# Mutating a minibinder against the phosphocarrier protein NPr

The starting design was a 94-residue minibinder that laid its strands against the helices of NPr, a phosphocarrier protein from *Komagataeibacter saccharivorans*. All structures and binding outcomes here are predictions, with no experimental measurements behind them.

Target sequence: MVADRMAQDTSHEAQARIVNQRGLHARAAARFVTVAEKFDATVDVIHVDMTVSGHSIMGLMMLGAGRGETICIRTQGPQGPQALSALLRLVRAGFDEDD

Starting design: DEYKEYSGVLLVNKEKLPELYDLFEKALGGSYKYKFEASDGKKFLLDIRKEGIDKDGNTIFSMKAYRIVEDDEDDEDNYKVKPLEKFRLRVKLQ

Co-folded model of the target and the binder:
Amino acid sequence: MVADRMAQDTSHEAQARIVNQRGLHARAAARFVTVAEKFDATVDVIHVDMTVSGHSIMGLMMLGAGRGETICIRTQGPQGPQALSALLRLVRAGFDEDD
Amino acid sequence: DEYKEYSGVLLVNKEKLPELYDLFEKALGGSYKYKFEASDGKKFLLDIRKEGIDKDGNTIFSMKAYRIVEDDEDDEDNYKVKPLEKFRLRVKLQ
């Protein structure tokens, strides 16, 4: 049924390991937000037991996620899957930073 | 004039989070303004202020985040900002 498929696809999530030396610092957080805002989707980022908005530079910084640590990215909305894919790629590329 | 409150204590390890450590360390003197830009050229400002120390020895900071919308390259103190968000948090540097 359409309603069942919509409910199954309303939230998308995956884990990513932080690989850049400086972790989720100010510029990395700003880059994340800049990518996230391109999509019609809500974004939550989870580290350990804390959840912050993926649209908040300060929230992302305050997760305290450093190199080698894992975050979970959760997206919802019309472009949830696309947002998730783009954000995963960004994190796995070390926020395009040279370490 | 509502600050978002970060619950708990943010532990900032110098080895794992060197840039964040540097920001709070500089703000221990009272306040620190940190301008930075994302790779797409958008510029931001963090205004970090030391508010006190709690009973457990954690430093209490208030932070205001802004988007820089006009910047005078000839005068570093002459810029215009749009407020984004503000936070209050407890920090332990380690």
């Amino acid at each position: 049924m359409v309603a069942d498929r919509m409910a199954q696809d309303t939230s998308h999530e995956a884990q990513a390991r932080i690989v850049n030396q400086r972790g989720l610092h100010a510029r990395a957080a700003a880059r994340f937000v800049t990518v996230a805002e391109k999509f019609d989707a809500t974004v939550d980022v989870i580290h350990v037991d804390m959840t912050v908005s993926g649209h908040s530079i300060m929230g992302l910084m305050m997760l305290g996620a450093g190199r080698g640590e894992t975050i979970c990215i959760r997206t919802q909305g019309p472009q949830g899957p696309q947002a998730l894919s783009a954000l995963l790629r960004l994190v796995r590329a070390g926020f395009d930073e040279d370490d | 004039d509502e600050y978002k409150e970060y619950s708990g204590v943010l532990l900032v390890n110098k080895e794992k989070l060197p840039e964040l450590y540097d920001l709070f360390e500089k703000a221990l003197g009272g306040s620190y303004k940190y301008k930075f830009e994302a790779s797409d050229g958008k510029k931001f400002l963090l205004d970090i202020r030391k508010e006190g120390i709690d009973k457990d020895g954690n430093t209490i900071f208030s932070m205001k985040a802004y988007r820089i919308v006009e910047d005078d390259e000839d005068d570093e103190d002459n810029y215009k900002v749009k407020p984004l968000e503000k936070f209050r948090l407890r920090v332990k540097l380690q």

The binder's Phe36 and Phe44 met at target Ala30, while Leu10, Leu46, Met63 and Phe87 covered a patch formed by target Met58, Met61 and Met62. The binder's Glu85 hydrogen-bonded to target Ser56.

Each step mutated the reference, meaning the best design so far. Residues belong to the binder unless marked as the target's.

## Step 1: Leucine 20 to lysine, glutamate 37 to methionine

Leu20, in the first helix, grazed target Met61, and Glu37, in the second strand, grazed target Arg27. With these mutations, predicted affinity fell. No reliable pose emerged, but lysine's charge may have suited the methionine patch poorly.

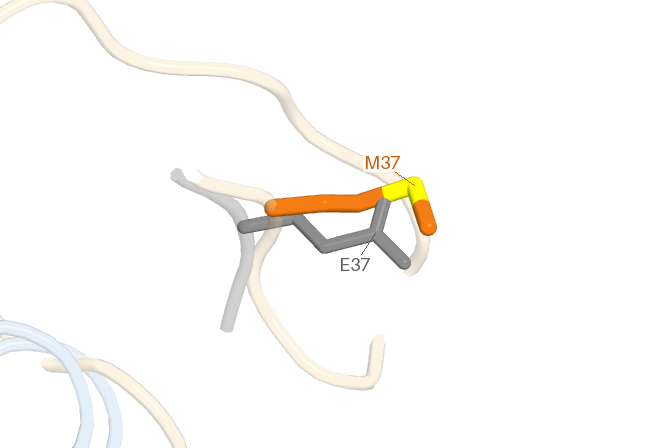
Glutamate 37 to methionine, overlaid on the earlier pose, with the old side chain gray and the new orange; target residues, elsewhere blue, are too distant to appear. Throughout, dashed lines are the polar contacts of just the one model drawn; the text follows the consensus of the predictions, so the two can differ.

## Step 2: Phenylalanine 36 to tyrosine, glutamate 85 to serine

Phe36, in the second strand, rested on target Ala26, Arg27 and Ala30. Glu85, in the fifth, hydrogen-bonded to target Ser56 and the backbone of target Met58. Set against the reference, the variant was a weaker predicted binder. Its placement was uncertain, though serine was probably too short to keep those bonds.

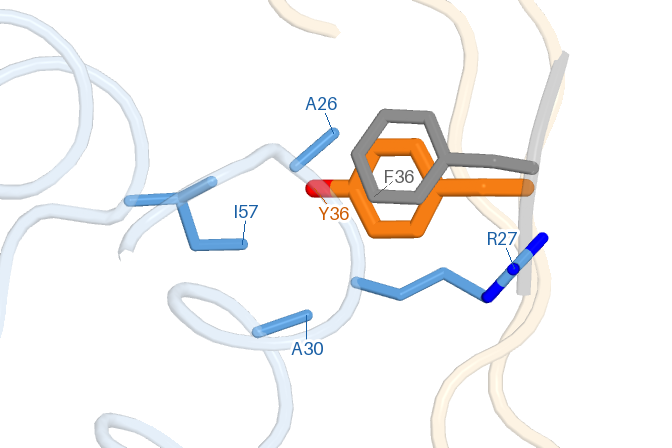
Phenylalanine 36 to tyrosine, overlaid on the earlier pose, with target Ala26, Arg27, Ala30 and Ile57.

## Step 3: Leucine 46 to tyrosine, aspartate 47 to glutamate

In the third strand, Leu46 touched target Met61, while Asp47 had no lasting target contact. The prediction classed this mutant as strongly affinity-enhancing, and it became the reference.

Tyr46 lay against target Ile57, and Glu19 and Leu20 closed onto target Met61, although hydrogen bonds to target His25 and Arg31 were lost. The ring may have reseated the binder favorably, but its effect could not be separated from that of Glu47, which remained off the interface.

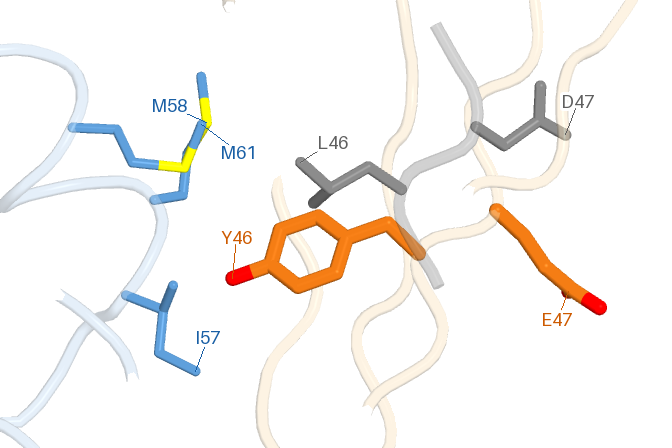
Leucine 46 to tyrosine and aspartate 47 to glutamate, with target Ile57, Met58 and Met61.

## Step 4: Leucine 17 to tyrosine, leucine 20 to methionine

Leu17, in a loop, contacted target Met62 and Gly64, and Leu20 reached across the methionine patch. The mutations greatly weakened modelled binding and left no dependable pose. Tyrosine may have been too bulky so close to the target's backbone.

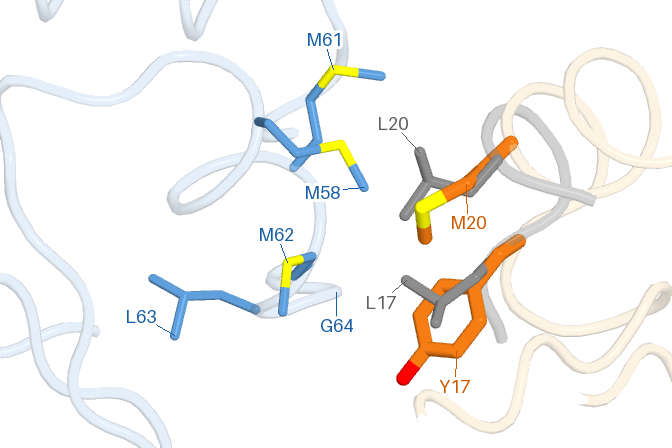
Leucine 17 to tyrosine and leucine 20 to methionine, overlaid on the earlier pose, with target Met58, Met61, Met62 and Gly64.

## Step 5: Leucine 17 to valine, phenylalanine 36 to tyrosine

Leu17 bridged target Met62 and Gly64, and Phe36 covered target Ala26, Arg27 and Ala30. With both replaced, computed affinity dropped.

The pose shifted, Val17 keeping only target Gly64 and Tyr36 only target Ala26. Valine's shorter reach and the cost of burying tyrosine's hydroxyl could both have contributed.

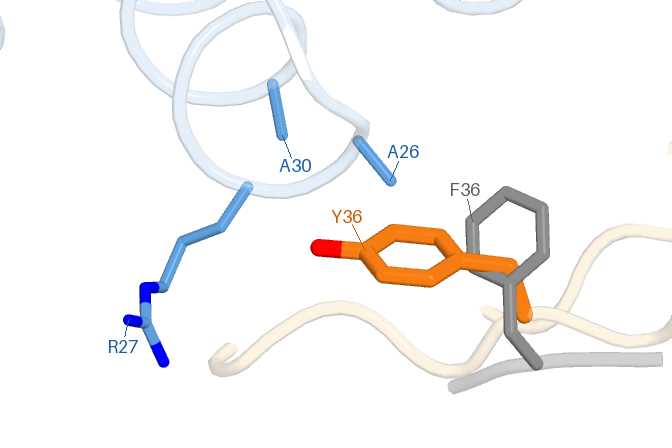
Phenylalanine 36 to tyrosine, with the old binder overlaid on the new pose beside target Ala26, Arg27 and Ala30.

## Step 6: Leucine 10 to tryptophan, phenylalanine 36 to isoleucine

Leu10, in the first strand, touched target Met62, while Phe36 lay along the target's Ala26–Ala30 stretch. This variant was predicted to be a far weaker binder than the reference.

Trp10 added target Met50. Ile36 touched target Ala26 and Ile57 but released Arg27 and Ala30, and Asp40 lost a salt bridge to target Arg31. A branched side chain probably covered this helix less well than a flat ring.

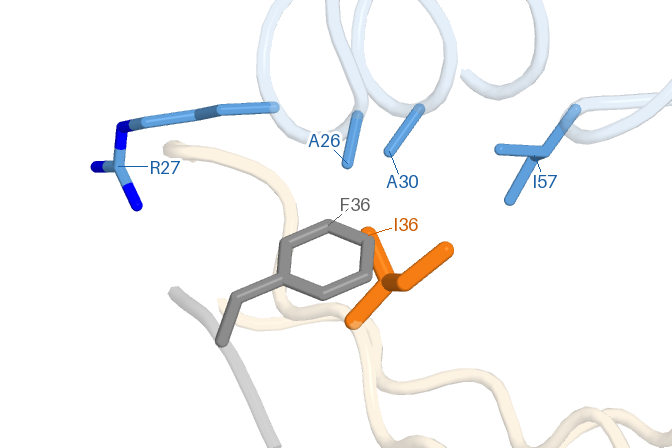
Phenylalanine 36 to isoleucine, with target Ala26, Arg27, Ala30 and Ile57.

## Step 7: Phenylalanine 36 to leucine, glutamate 85 to valine

Phe36 covered the same helix, and Glu85 hydrogen-bonded to target Ser56 and the backbone of target Ile57 and Met58. The mutant was computed to be strongly affinity-reducing.

The binder adopted a different pose, with Leu36 disengaged and Val85 only brushing target Met50, Met62 and Gly64. A carboxylate suits the free backbone NH groups at the start of a helix, and valine presumably left them unsatisfied.

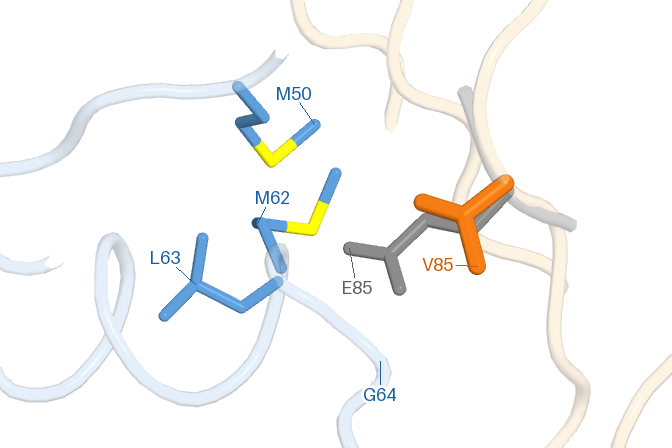
Glutamate 85 to valine, with the old binder overlaid on the new pose beside target Met50, Met62 and Gly64.

## Step 8: Tyrosine 6 to isoleucine, lysine 42 to leucine

Tyr6, in a loop, leaned on target Met62, and Lys42, in the third strand, on target Thr34. Replacing them sharply weakened predicted binding. Without a trustworthy pose, contacts could not explain the loss.

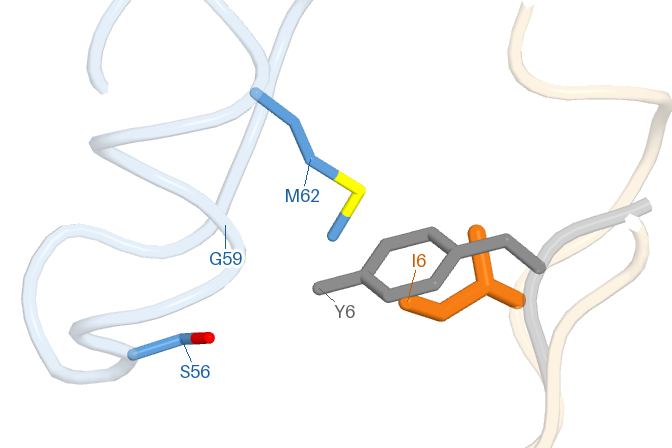
Tyrosine 6 to isoleucine, with target Ser56, Gly59 and Met62.

## Step 9: Leucine 10 to methionine, glutamate 19 to leucine

Leu10 met target Met62. Glu19, in the first helix, contacted target His25, Ala26 and Met61 and hydrogen-bonded to that alanine's backbone. With these mutations, expected affinity fell steeply. The pose was unresolved, but leucine's side chain cannot make that bond, a plausible cost.

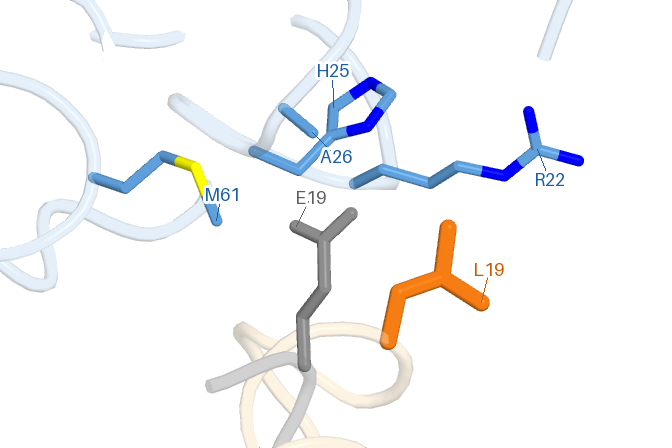
Glutamate 19 to leucine, with target Arg22, His25, Ala26 and Met61.

## Step 10: Tyrosine 6 to proline, tyrosine 34 to proline

Tyr6 touched target Met62, and Tyr34, in the second strand, skimmed target Ala26. Against the reference, the variant was a much weaker predicted binder, with no settled pose. Proline lacks a backbone NH and may have disrupted the strand.

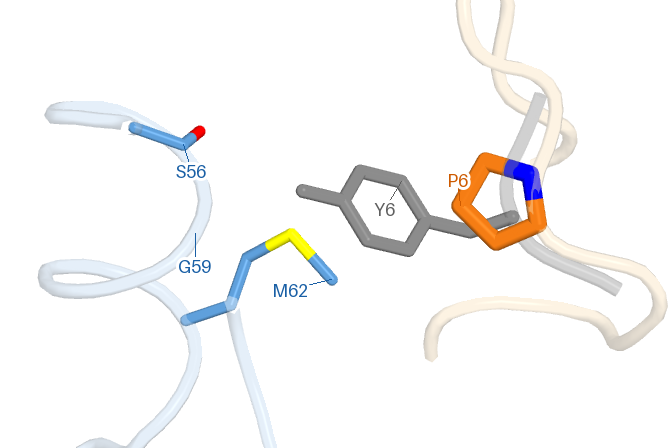
Tyrosine 6 to proline, overlaid on the earlier pose, with target Ser56, Gly59 and Met62.

## Step 11: Leucine 17 to phenylalanine, alanine 38 to aspartate

Leu17 sat on target Met62 and Gly64, and Ala38, in the second strand, on target Arg31. The prediction classed the pair as strongly affinity-reducing and gave no clear placement. Crowding at position 17, or burial of the aspartate, may have outweighed any attraction to the arginine.

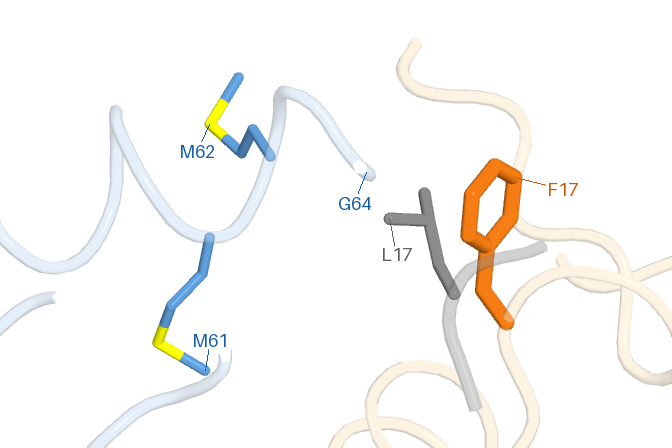
Leucine 17 to phenylalanine, overlaid on the earlier pose, with target Met61, Met62 and Gly64.

## Step 12: Lysine 16 to glutamate, glycine 52 to serine

Lys16, in a loop, just reached target Gly64, while Gly52, in the third strand, made no persistent contact. The mutations greatly weakened computed binding and left the pose uncertain. Such sparse contacts did not explain the result.

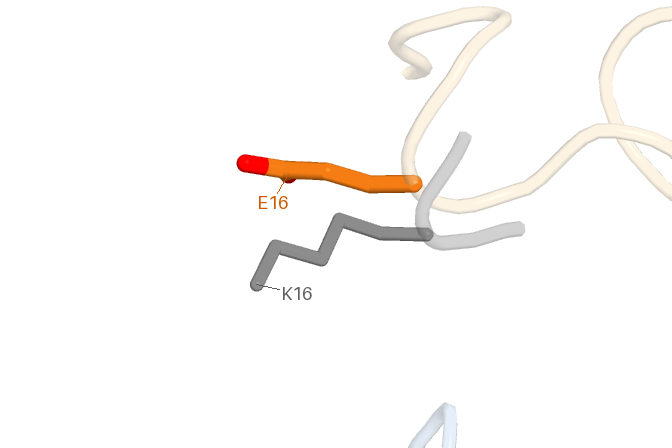
Lysine 16 to glutamate, overlaid on the earlier pose, with no target residue near enough to draw.

## Step 13: Tyrosine 46 to leucine, phenylalanine 87 to methionine

Tyr46 rested on target Ile57, and Phe87, in the fifth strand, on target Met58. With these mutations, predicted affinity rose, and the variant, still carrying Glu47, became the reference.

Leu46 returned to target Met61, and Met87 spanned target Met58 and Met62. Glu85 also settled against target Met58, and Ser39 against target Asp96. Flexible methionine may have fitted the patch better than a rigid ring, although neither mutation was tested alone. Tyr46 was evidently dispensable in this combination.

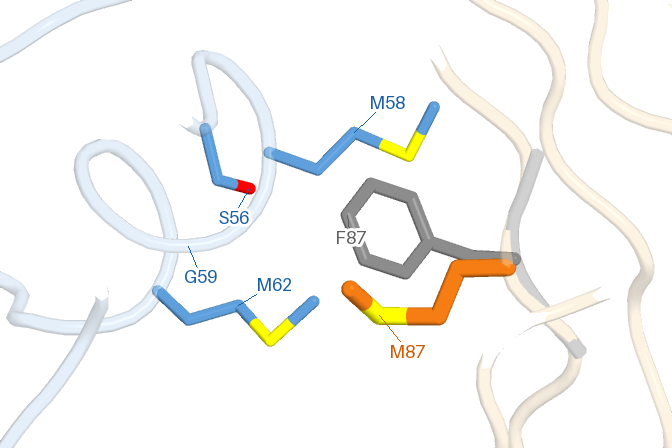
Phenylalanine 87 to methionine, with target Ser56, Met58, Gly59 and Met62.

## Step 14: Leucine 20 to glutamate, leucine 46 to phenylalanine

Both leucines contacted target Met61, and Leu20 also reached target Met62. The variant was modelled as a far weaker binder than the reference.

Phe46 added target Ala26 and Ile57, but Glu20 made only glancing contacts, and Glu19 traded its backbone hydrogen bond for polar contacts with target Arg22, His25 and Arg27. A charge beside the methionines probably cost more than the new contacts returned.

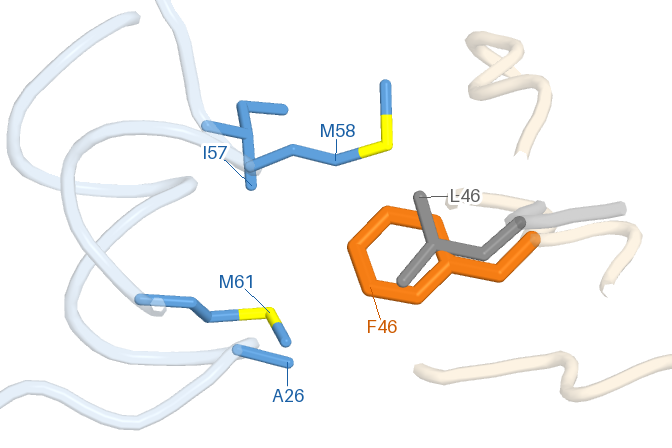
Leucine 46 to phenylalanine, with target Ala26, Ile57, Met58 and Met61.

## Step 15: Phenylalanine 36 to glycine, phenylalanine 44 to glutamate

Phe36 covered target Ala26, Arg27 and Ala30, and Phe44, in the third strand, covered target Ala30 and Ile57. The mutant was predicted to be strongly affinity-reducing and could not be placed reliably. Removing both rings and adding a charge likely dismantled this nonpolar contact.

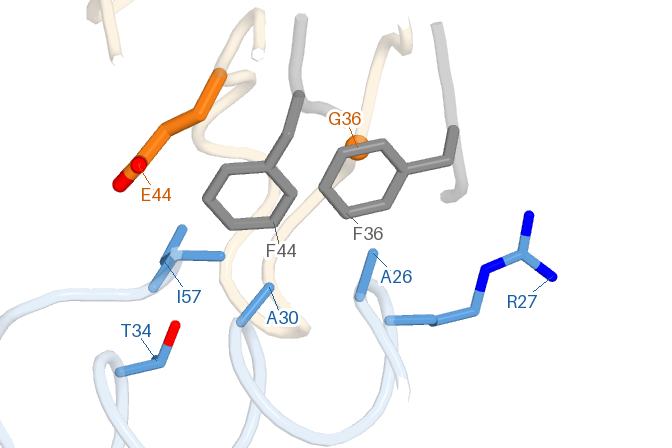
Phenylalanine 36 to glycine and phenylalanine 44 to glutamate, with target Ala26, Arg27, Ala30, Thr34 and Ile57.

## Step 16: Leucine 17 to glutamine, aspartate 71 to glutamate

Leu17 touched target Met62 and Gly64, while Asp71, in the fourth strand, had no stable target contact. The mutations left predicted binding about as it was and were not carried forward.

Gln17 kept target Gly64 and hydrogen-bonded to the backbone of target Met62, perhaps offsetting lost nonpolar packing. Glu71 stayed off the interface.

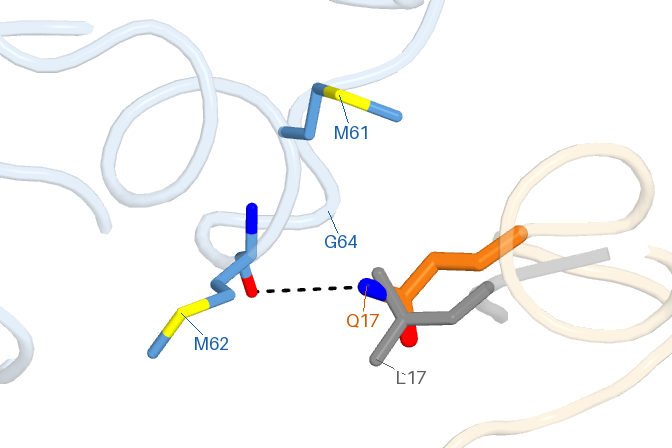
Leucine 17 to glutamine, with target Met61, Met62 and Gly64.

## Step 17: Leucine 20 to tyrosine, methionine 87 to tyrosine

Leu20 lay on target Met61 and Met62, and Met87 on target Met58 and Met62. With two tyrosines, computed affinity fell sharply.

Tyr20 hydrogen-bonded to the backbone of target Leu24 and Met61, but positions 10, 20 and 87 all lost target Met62, and Glu19 lost target Ala26. The larger rings may have propped the interface open.

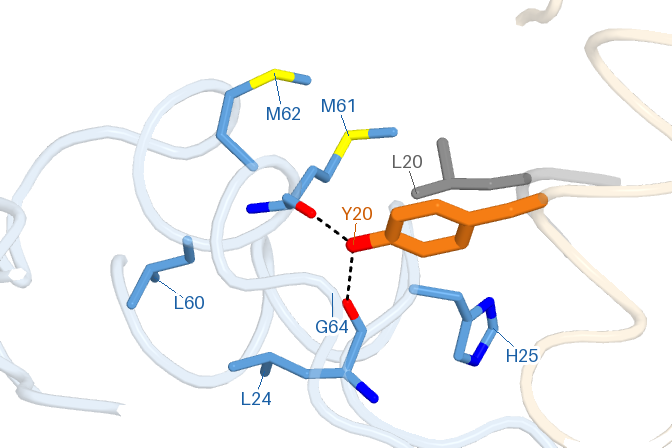
Leucine 20 to tyrosine, with the old binder overlaid on the new pose beside target Leu24, His25, Met61 and Met62.

## The final design and what NPr wants

The best design came from step 13 and was predicted to bind far better than the start. Its net mutations were aspartate 47 to glutamate and phenylalanine 87 to methionine.

Final design: DEYKEYSGVLLVNKEKLPELYDLFEKALGGSYKYKFEASDGKKFLLEIRKEGIDKDGNTIFSMKAYRIVEDDEDDEDNYKVKPLEKMRLRVKLQ

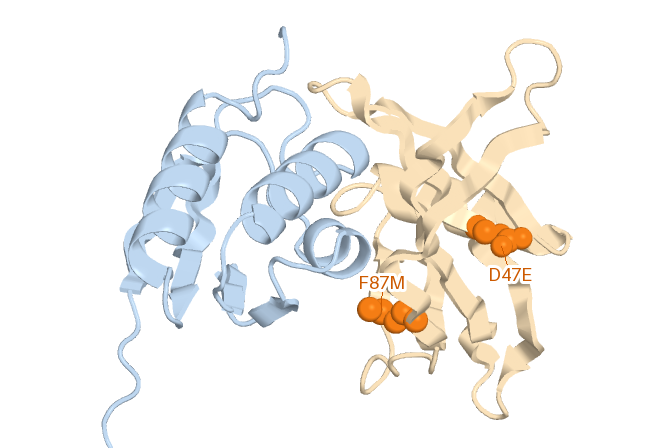
The final complex, with the target pale blue, the binder pale orange and the side chains that differ from the start as orange spheres.

The predictions favored covering target Met58, Met61 and Met62 with medium-sized nonpolar side chains: leucines at 10, 17, 20 and 46 and methionines at 63 and 87, flanked by Tyr6. Glutamine at 17 and tyrosine at 46 were also accommodated. They favored phenylalanines at 36 and 44 over target Ala30, and glutamates at 19 and 85 to accept backbone hydrogen bonds at target Ala26, Ile57 and Met58.

Because mutations came in pairs, blame for single residues remains an inference. With that caution, the predictions favored avoiding charge at 20, aromatic bulk at 17 or 20, proline in the strands, and replacement of Phe36 or either backbone-binding glutamate.